A tryptophan is the only aromatic residue in this site, a patch of strand, loop and helix on a winged helix DNA-binding domain-containing protein from Actinomycetes. The binder is a nanobody. Structures and outcomes here are all computed predictions, with no affinity measurements behind them.

Target: MDDADINPIIHQLMNFRVCGLLRRVDQAQFSALRDTLQVSDATLSKHIKSLIRVGYVSASKVANKERADSRRIMWLTLTPAGRKAFDSHIRALRQIADQWS

Starting nanobody: DVQLVESGGGLVHPGGSLRLSCAASGRTFSTDTMGWFRQAPGKDREFVAAISGSGGSTYYADSVQGRFTISRDNDKNSVYLQMNSLKPEDTAVYYCAALALVESGGRRSLEIYWGRGTQVTVSS

Here is the predicted structure of the unmutated complex.
């Protein structure tokens, strides 16, 4: 039996929102995710760094073909470990909710 | 190729009006959220207004509420910003933006597209 425990990293609201959005797509631009969540660059960056550190999110920077400068687009994905952790966290929440129905 | 092209910027006296247009090509944005951002010299880009694709809900920054109106025309793949009662503080480059869920090569990507901007200057 795969025990579904509350994941304390993903349970933080912003991390939960980030993982939830990334779970619905194969990748997202940092700026698209930021604007969808309506947060600052600094706030999102902090949470992305935390999720990368635990191995749930991966980031890559790709040169923007349409720009003359060296600025890069940051792409974010939910890793296989991140998908498993998010799905397990959702199962744990469901089990708690179902205890009282 | 996706392009967003803004027009309608210019010089106007305080209290005047301008209507910005953003024509999109290379993708139909009728179900995507579209909006406007602005950037004054030396300041960060800031949100101005957005209109959702489903339901047409509109959202405005506090600084423009009641003065600006966003609308869209899906037949023309376009979004508009009616700017009334303009103030010197509204002086900025205005950017059209579209938040899109793009499918390509079996891959779903959340992307944001930007126009190149149109200058709005409010001065006596």
């Amino acid at each position: 039996m795969d025990d579904a425990d509350i994941n304390p990293i993903i349970h933080q609201l912003m991390n939960f929102r980030v993982c939830g959005l990334l779970r619905r797509v194969d990748q997202a631009q940092f700026s698209a995710l930021r604007d969808t969540l309506q947060v600052s660059d600094a706030t999102l960056s902090k949470h992305i760094k935390s999720l990368i550190r635990v191995g749930y999110v991966s980031a890559s920077k790709v040169a923007n073909k349409e720009r003359a400068d060296s600025r890069r687009i940051m792409w974010l994905t939910l890793t296989p470990a991140g998908r498993k952790a998010f799905d397990s966290h959702i199962r744990a929440l469901r089990q708690i909710a179902d205890q009282w129905s | 190729d996706v392009q967003l092209v803004e027009s309608g910027g210019g010089l106007v006296h305080p209290g005047g009006s301008l209507r910005l247009s953003c024509a999109a090509s290379g993708r139909t944005f009728s179900t995507d959220t579209m909006g406007w951002f602005r950037q004054a010299p030396g300041k960060d880009r800031e949100f101005v207004a957005a209109i959702s694709g489903s339901g047409g809900s509109t959202y405005y920054a506090d600084s423009v509420q009641g003065r600006f109106t966003i609308s869209r025309d899906n037949d023309k793949n376009s979004v508009y910003l009616q700017m009334n009662s303009l103030k010197p503080e509204d002086t900025a480059v205005y950017y059209c933006a579209a938040l899109a869920l793009v499918e390509s090569g079996g891959r779903r990507s959340l992307e944001i597209y930007w126009g190149r901007g149109t200058q709005v200057t409010v001065s006596s």

Numbering runs sequentially along each chain, without an antibody scheme. Initially, binder residues 108 to 112, in the CDR3 loop, lie along target Asp26 to Gln29, held by backbone hydrogen bonds, with target Trp75 alongside. Each candidate makes substitutions in the parent sequence, the best binder so far.

The first candidate combines Ser109Asn, Leu110Val and Glu111Asn in CDR3. Ser109 hydrogen-bonds to target Gln27, Leu110 pairs with the target strand and rests on its Ala28 and Ala32, and Glu111 lies against target Gln29 and Trp75. Computed against the parent sequence, the trio is negative for binding. No reliable pose emerges, so the loss cannot be traced to one residue.

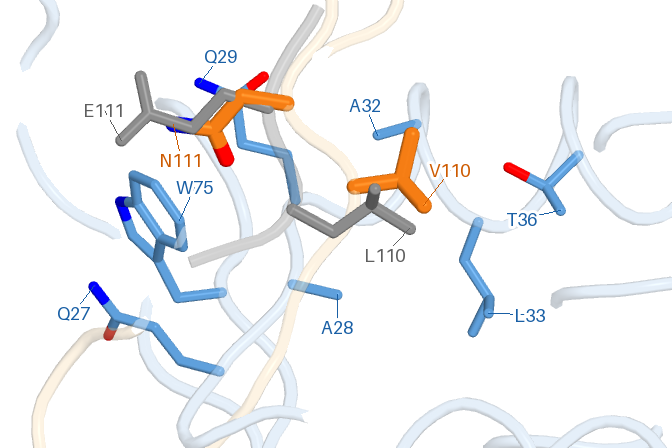
Leu110Val and Glu111Asn near target Gln27, Gln29 and Trp75, with old side chains gray, new ones orange and target residues blue. These views use one predicted model apiece and draw its polar contacts as dashes; a bond that most other predictions lack is treated as absent in the text.

Next come Gly53Ala in CDR2 and Val102Leu and Glu111Tyr in CDR3. Only Glu111 has steady target contacts, with Gln29 and Trp75. As a result of these substitutions, predicted affinity roughly holds. Tyr111 keeps both neighbors and adds target Ile73, while the other two make no steady contact. Position 111 apparently does not need its charge.

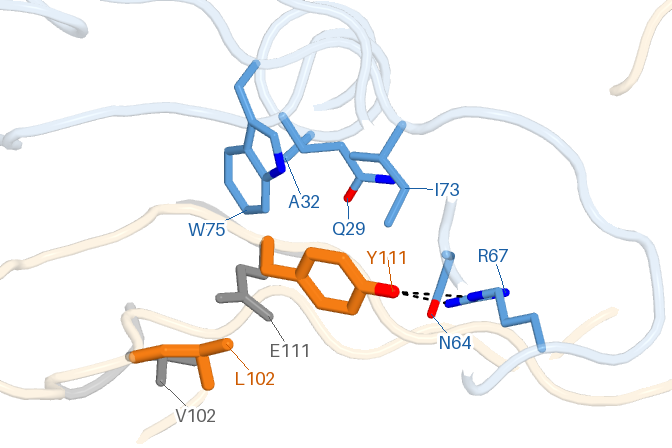
Glu111Tyr and Val102Leu with target Gln29, Ile73 and Trp75.

Arg107Lys, Arg108Tyr and Ile112Thr alter both ends of the paired stretch. Arg107 leans on target Asp26 and Gln27, Arg108 bonds to their backbone, and Ile112 bonds to target Gln29 while touching helical Ser31 and Ala32. The combination seems to diminish modelled affinity. Its placement is too uncertain to supply an explanation.

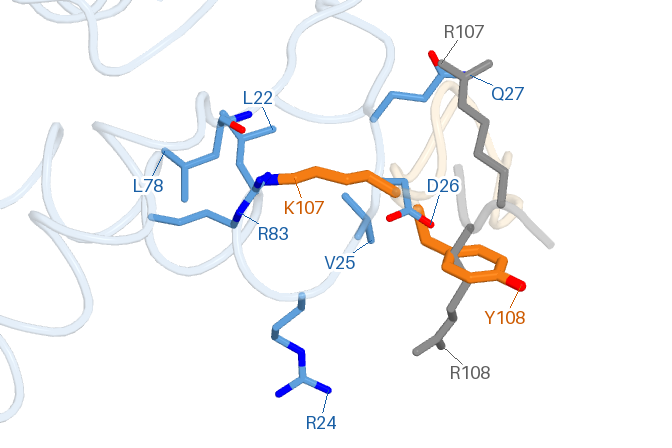
Arg108Tyr and Arg107Lys near target Arg24, Asp26 and Gln27.

Another CDR3 candidate carries Leu101His, Arg108Leu and Ile112Leu. Leu101 grazes target Val25, while Arg108 and Ile112 anchor the ends of the strand pairing. Following these substitutions, the complex shows impaired predicted binding. Again there is no trustworthy pose from which to read a cause.

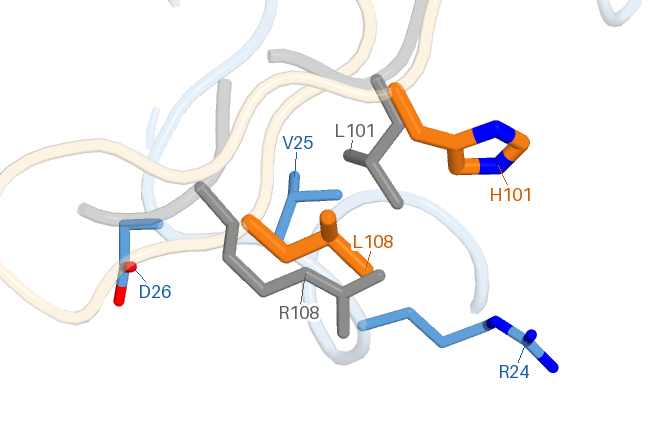
Arg108Leu and Leu101His beside target Arg24, Val25 and Asp26.

Ser52Arg in CDR2 now joins Leu99Ile and Ile112Tyr in CDR3. Ser52 has no steady partner, Leu99 touches target Ala32, and Ile112 covers target Ser31 and Ala32. The computed outcome is strongly positive for binding, and this becomes the parent sequence. Arg52 hydrogen-bonds to target Gln38 and the backbone of Thr36, Ile99 reaches target Asp35, and Tyr112 keeps the old contacts while hydrogen-bonding to that aspartate. Fuller coverage of the helix probably helps, though the credit is shared.

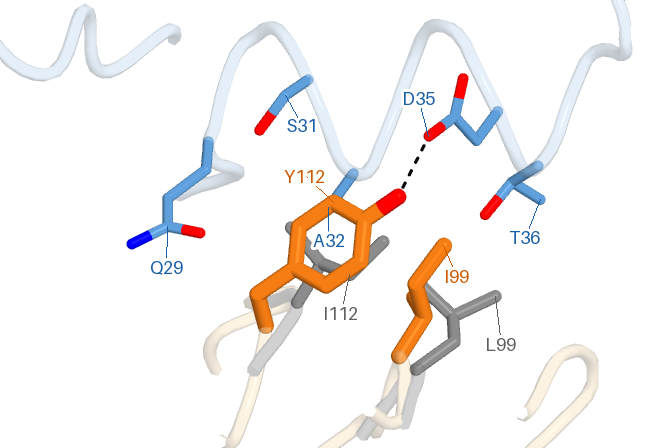
Ile112Tyr and Leu99Ile with target Ser31, Ala32 and Asp35.

The next substitutions are Arg52Asn, Gly106Leu and Tyr112Arg. Arg52 and Tyr112 hold the bonds just described, and Gly106 brushes target Asp26. As a result, predicted affinity decreases sharply. Asn52 loses steady contact and Leu106 still only brushes. Arg112 forms a salt bridge with target Asp35, but gives up packing on Ser31 and Ala32 and approaches the target's positive Arg34, which may offset the attraction.

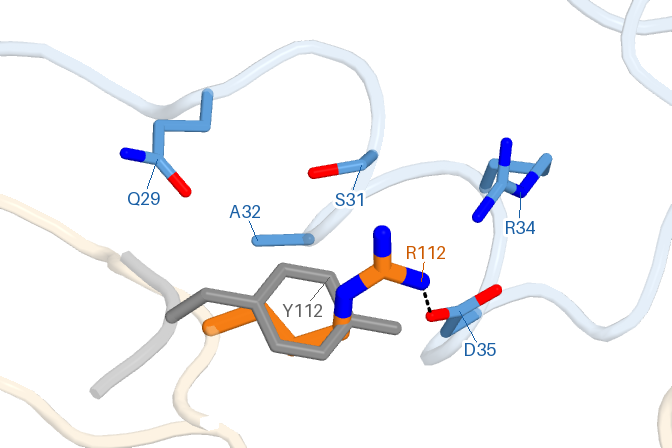
Tyr112Arg with target Ala32, Arg34 and Asp35.

Ser109Arg, Glu111Val and Tyr112Ile replace residues that respectively bond to target Gln27, lie against Trp75 and bond to Asp35. Together they seem to diminish modelled affinity greatly. Arg109 touches target Gln27 and Trp75 without the hydrogen bond, Val111 keeps the same neighbors, and Ile112 covers the helix but cannot bond to Asp35. The missing polar bonds are a plausible cause.

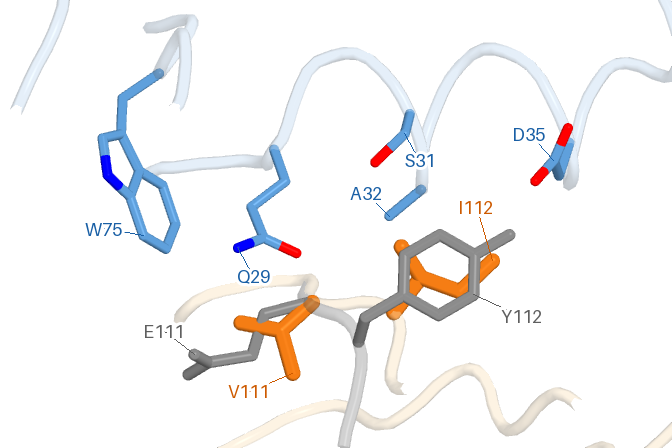
Tyr112Ile and Glu111Val with target Gln29, Asp35 and Trp75.

Arg52Ser and Tyr59Asp, both in CDR2, are tried with Tyr112Arg. Arg52 and Tyr59 each hydrogen-bond to target Gln38, and Tyr112 to target Asp35. Following these substitutions, predicted binding is impaired. Ser52 makes no steady contact, Asp59 scarcely reaches Gln38, and Arg112 again pairs with Asp35 close to target Arg34. The salt bridge apparently cannot make up for what is surrendered.

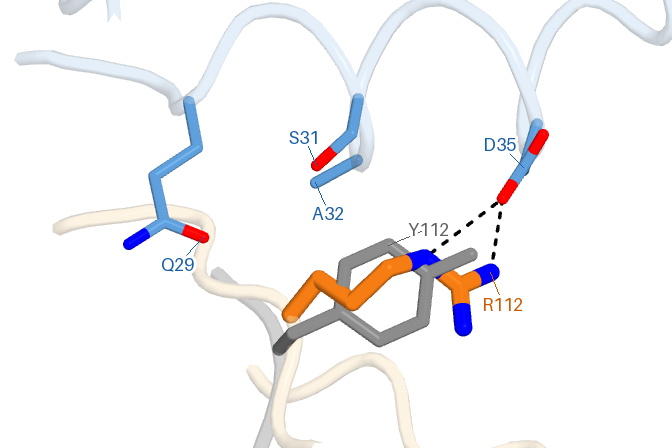
Tyr112Arg with target Gln29, Ser31, Ala32 and Asp35.

Ser109His, Leu110Phe and Tyr112Leu change the serine bonded to target Gln27, the leucine over target Ala28 and Ala32, and the tyrosine on the helix. Computed against the parent sequence, they are strongly negative for binding. No dependable pose results. Crowding by the new rings is conceivable, but there are no contacts to confirm it.

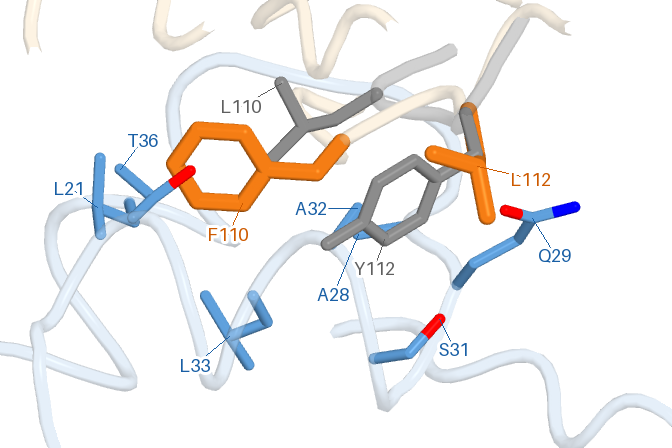
Leu110Phe and Tyr112Leu near target Ala28, Ala32 and Leu33.

Arg108Ser is tested alone. Arg108 bonds to the backbone of target Arg24, besides pairing with Asp26 and Gln27. As a result of the substitution, predicted affinity about holds, and the parent sequence stays. Ser108 keeps the pairing and trades the Arg24 bond for one to Asp26's backbone, while binder Arg107 settles against target Gln27. The main chain seems to do much of the work here.

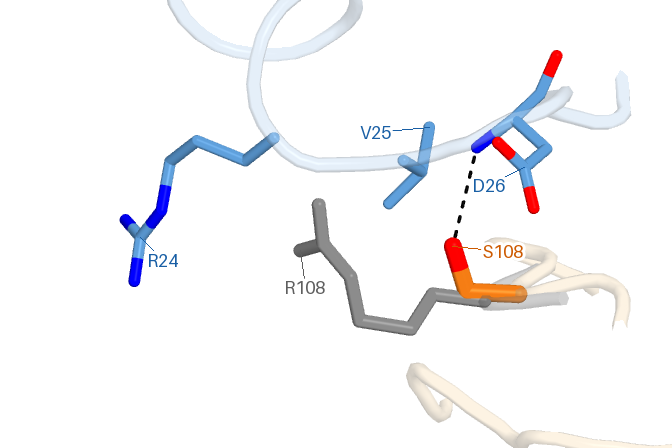
Arg108Ser beside target Arg24, Val25 and Asp26.

Arg108Glu reverses the charge of that same arginine, bonded to the target's Arg24 to Gln27 stretch. It seems to diminish modelled affinity severely. The binder shifts, and Glu108 has no steady contact. Since neutral serine is tolerated, repulsion from target Asp26 is a likelier cause than loss of the positive charge.

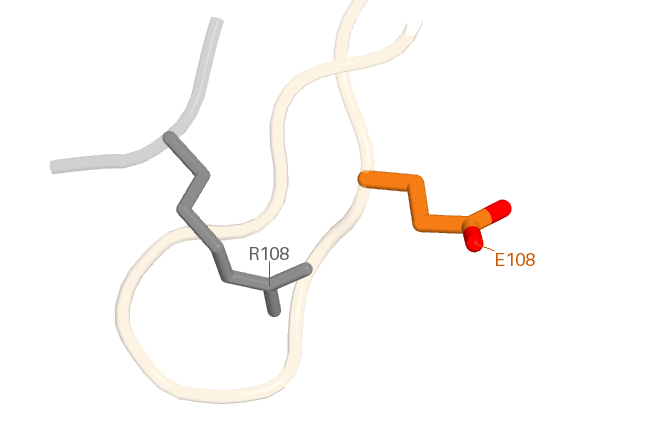
Close-up of Arg108Glu.

Arg108Tyr puts a ring in place of the arginine that pairs with target Asp26 and Gln27. Following this substitution, the complex shows greatly impaired predicted binding. The binder cannot be placed with confidence. Perhaps a rigid ring obstructs backbone pairing where small serine and flexible arginine fit.

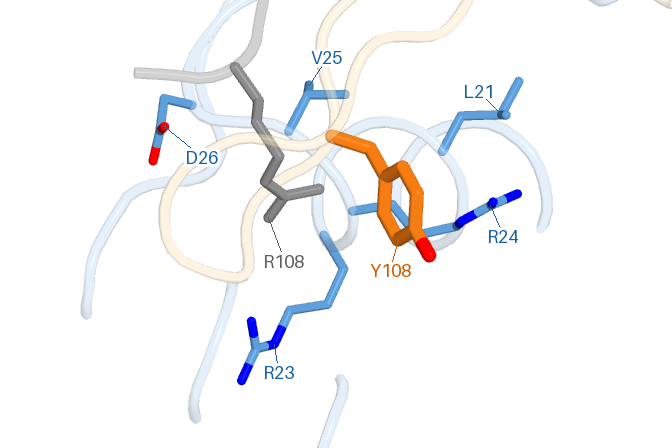
Arg108Tyr near target Arg24, Val25 and Asp26.

Arg52Tyr replaces the CDR2 arginine that bonds to target Thr36 and Gln38. The computed outcome is essentially flat for binding, so the arginine stays. Tyr52 rests on Gln38 without either hydrogen bond, and binder Arg107 gains contact with target Gln27. Those bonds therefore look dispensable, at least when a large side chain still reaches Gln38.

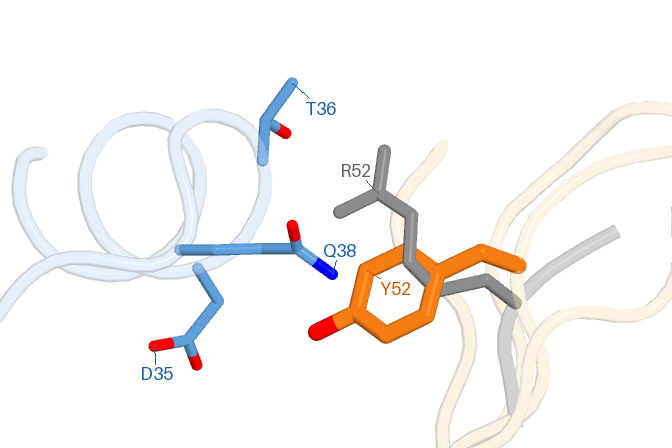
Arg52Tyr with target Asp35, Thr36 and Gln38.

Leu101Met changes the CDR3 leucine lying against target Val25. As a result, predicted affinity increases, and this becomes the parent sequence. Met101 touches both Val25 and target Arg24, while binder Arg107 and Leu110 pick up target Gln27 and Leu33, respectively. The longer, unbranched side chain probably fits this edge of the site more closely.

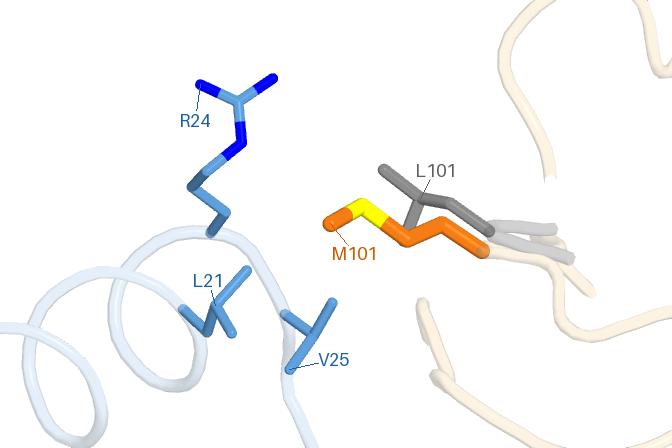
Leu101Met with target Leu21, Arg24 and Val25.

Asp32Ile in CDR1 is combined with Arg108Ser and Tyr113Phe in CDR3. Binder Asp32 and Tyr113 have no steady target contact, and Arg108 touches target Val25 while pairing with Asp26 and Gln27. The set seems to enhance modelled affinity and is carried forward. Ile32 just reaches target Thr36, Ser108 adds a bond to Asp26's backbone, and Phe113 stays clear. Binder Leu110 gains target Val25, while Arg52 loses its bond to target Gln38. These small shifts do not clearly explain the gain, and Arg108Ser alone made little difference earlier.

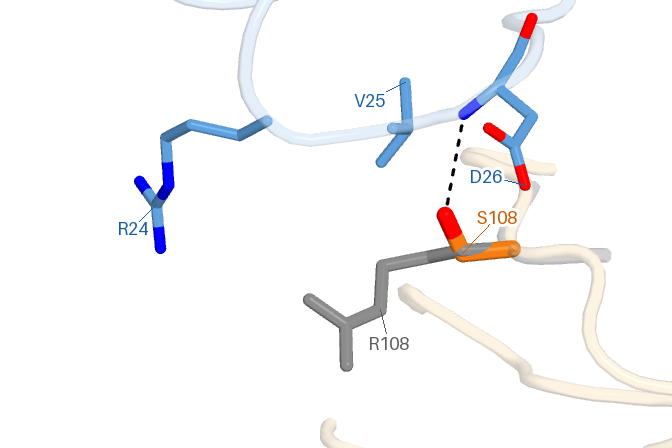
Arg108Ser with target Arg24, Val25 and Asp26.

Ile99Leu restores the original residue where isoleucine touches target Ala32 and Asp35. Following this substitution, predicted binding is impaired. Leu99 adds target Thr36 and binder Arg52 gains contacts, but binder Tyr59 loses packing on target Gln38 and Arg107 loses a hydrogen bond to target Gln27. Leucine's different branching may seat the surrounding loops less well.

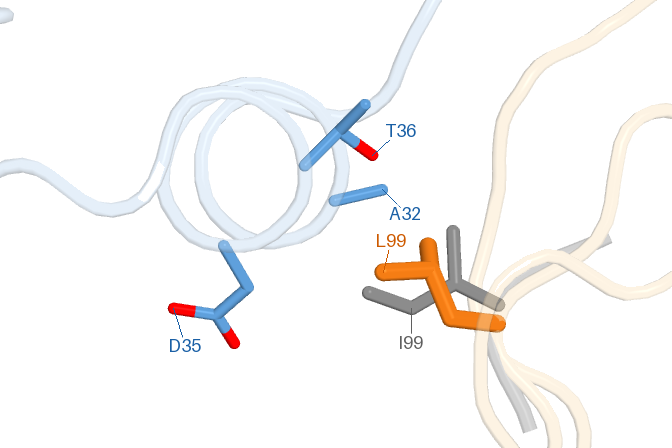
Ile99Leu with target Ala32, Asp35 and Thr36.

The best design, predicted to bind far better than the start, carries Asp32Ile, Ser52Arg, Leu99Ile, Leu101Met, Arg108Ser, Ile112Tyr and Tyr113Phe.

Final nanobody: DVQLVESGGGLVHPGGSLRLSCAASGRTFSTITMGWFRQAPGKDREFVAAIRGSGGSTYYADSVQGRFTISRDNDKNSVYLQMNSLKPEDTAVYYCAAIAMVESGGRSSLEYFWGRGTQVTVSS

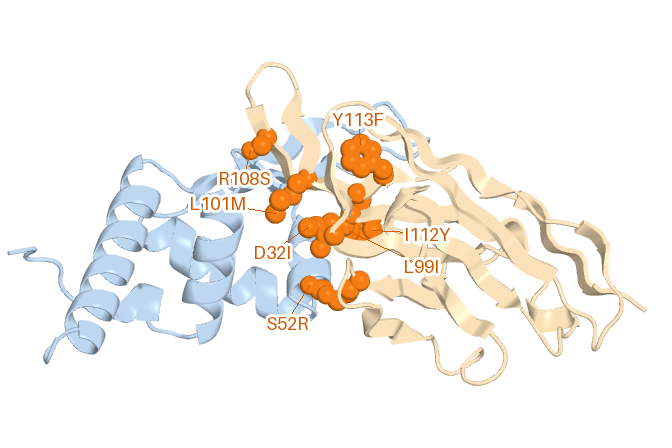
The whole final complex, with the target pale blue, the binder pale orange and side chains that differ from the start as orange spheres.

The predictions favor a binder whose residues 108, 110 and 112 make backbone hydrogen bonds along target Asp26 to Gln29. Serine or arginine suits position 108, methionine at 101 covers target Arg24 and Val25, and isoleucine beats leucine at 99, against the helix. Tyr112 offers both a ring for target Ser31 and Ala32 and a hydroxyl for Asp35. Ser109 and Leu110 are worth keeping, although they and Tyr112 were only ever replaced in combination. Position 111 appears to accept glutamate or tyrosine against target Trp75, and position 52 accepts arginine or tyrosine, near where Tyr59 bonds to target Gln38.

The predictions argue against glutamate or tyrosine at 108 and, less directly, against short side chains at 52 and arginine at 112, where a salt bridge to target Asp35 brings a like charge close to Arg34.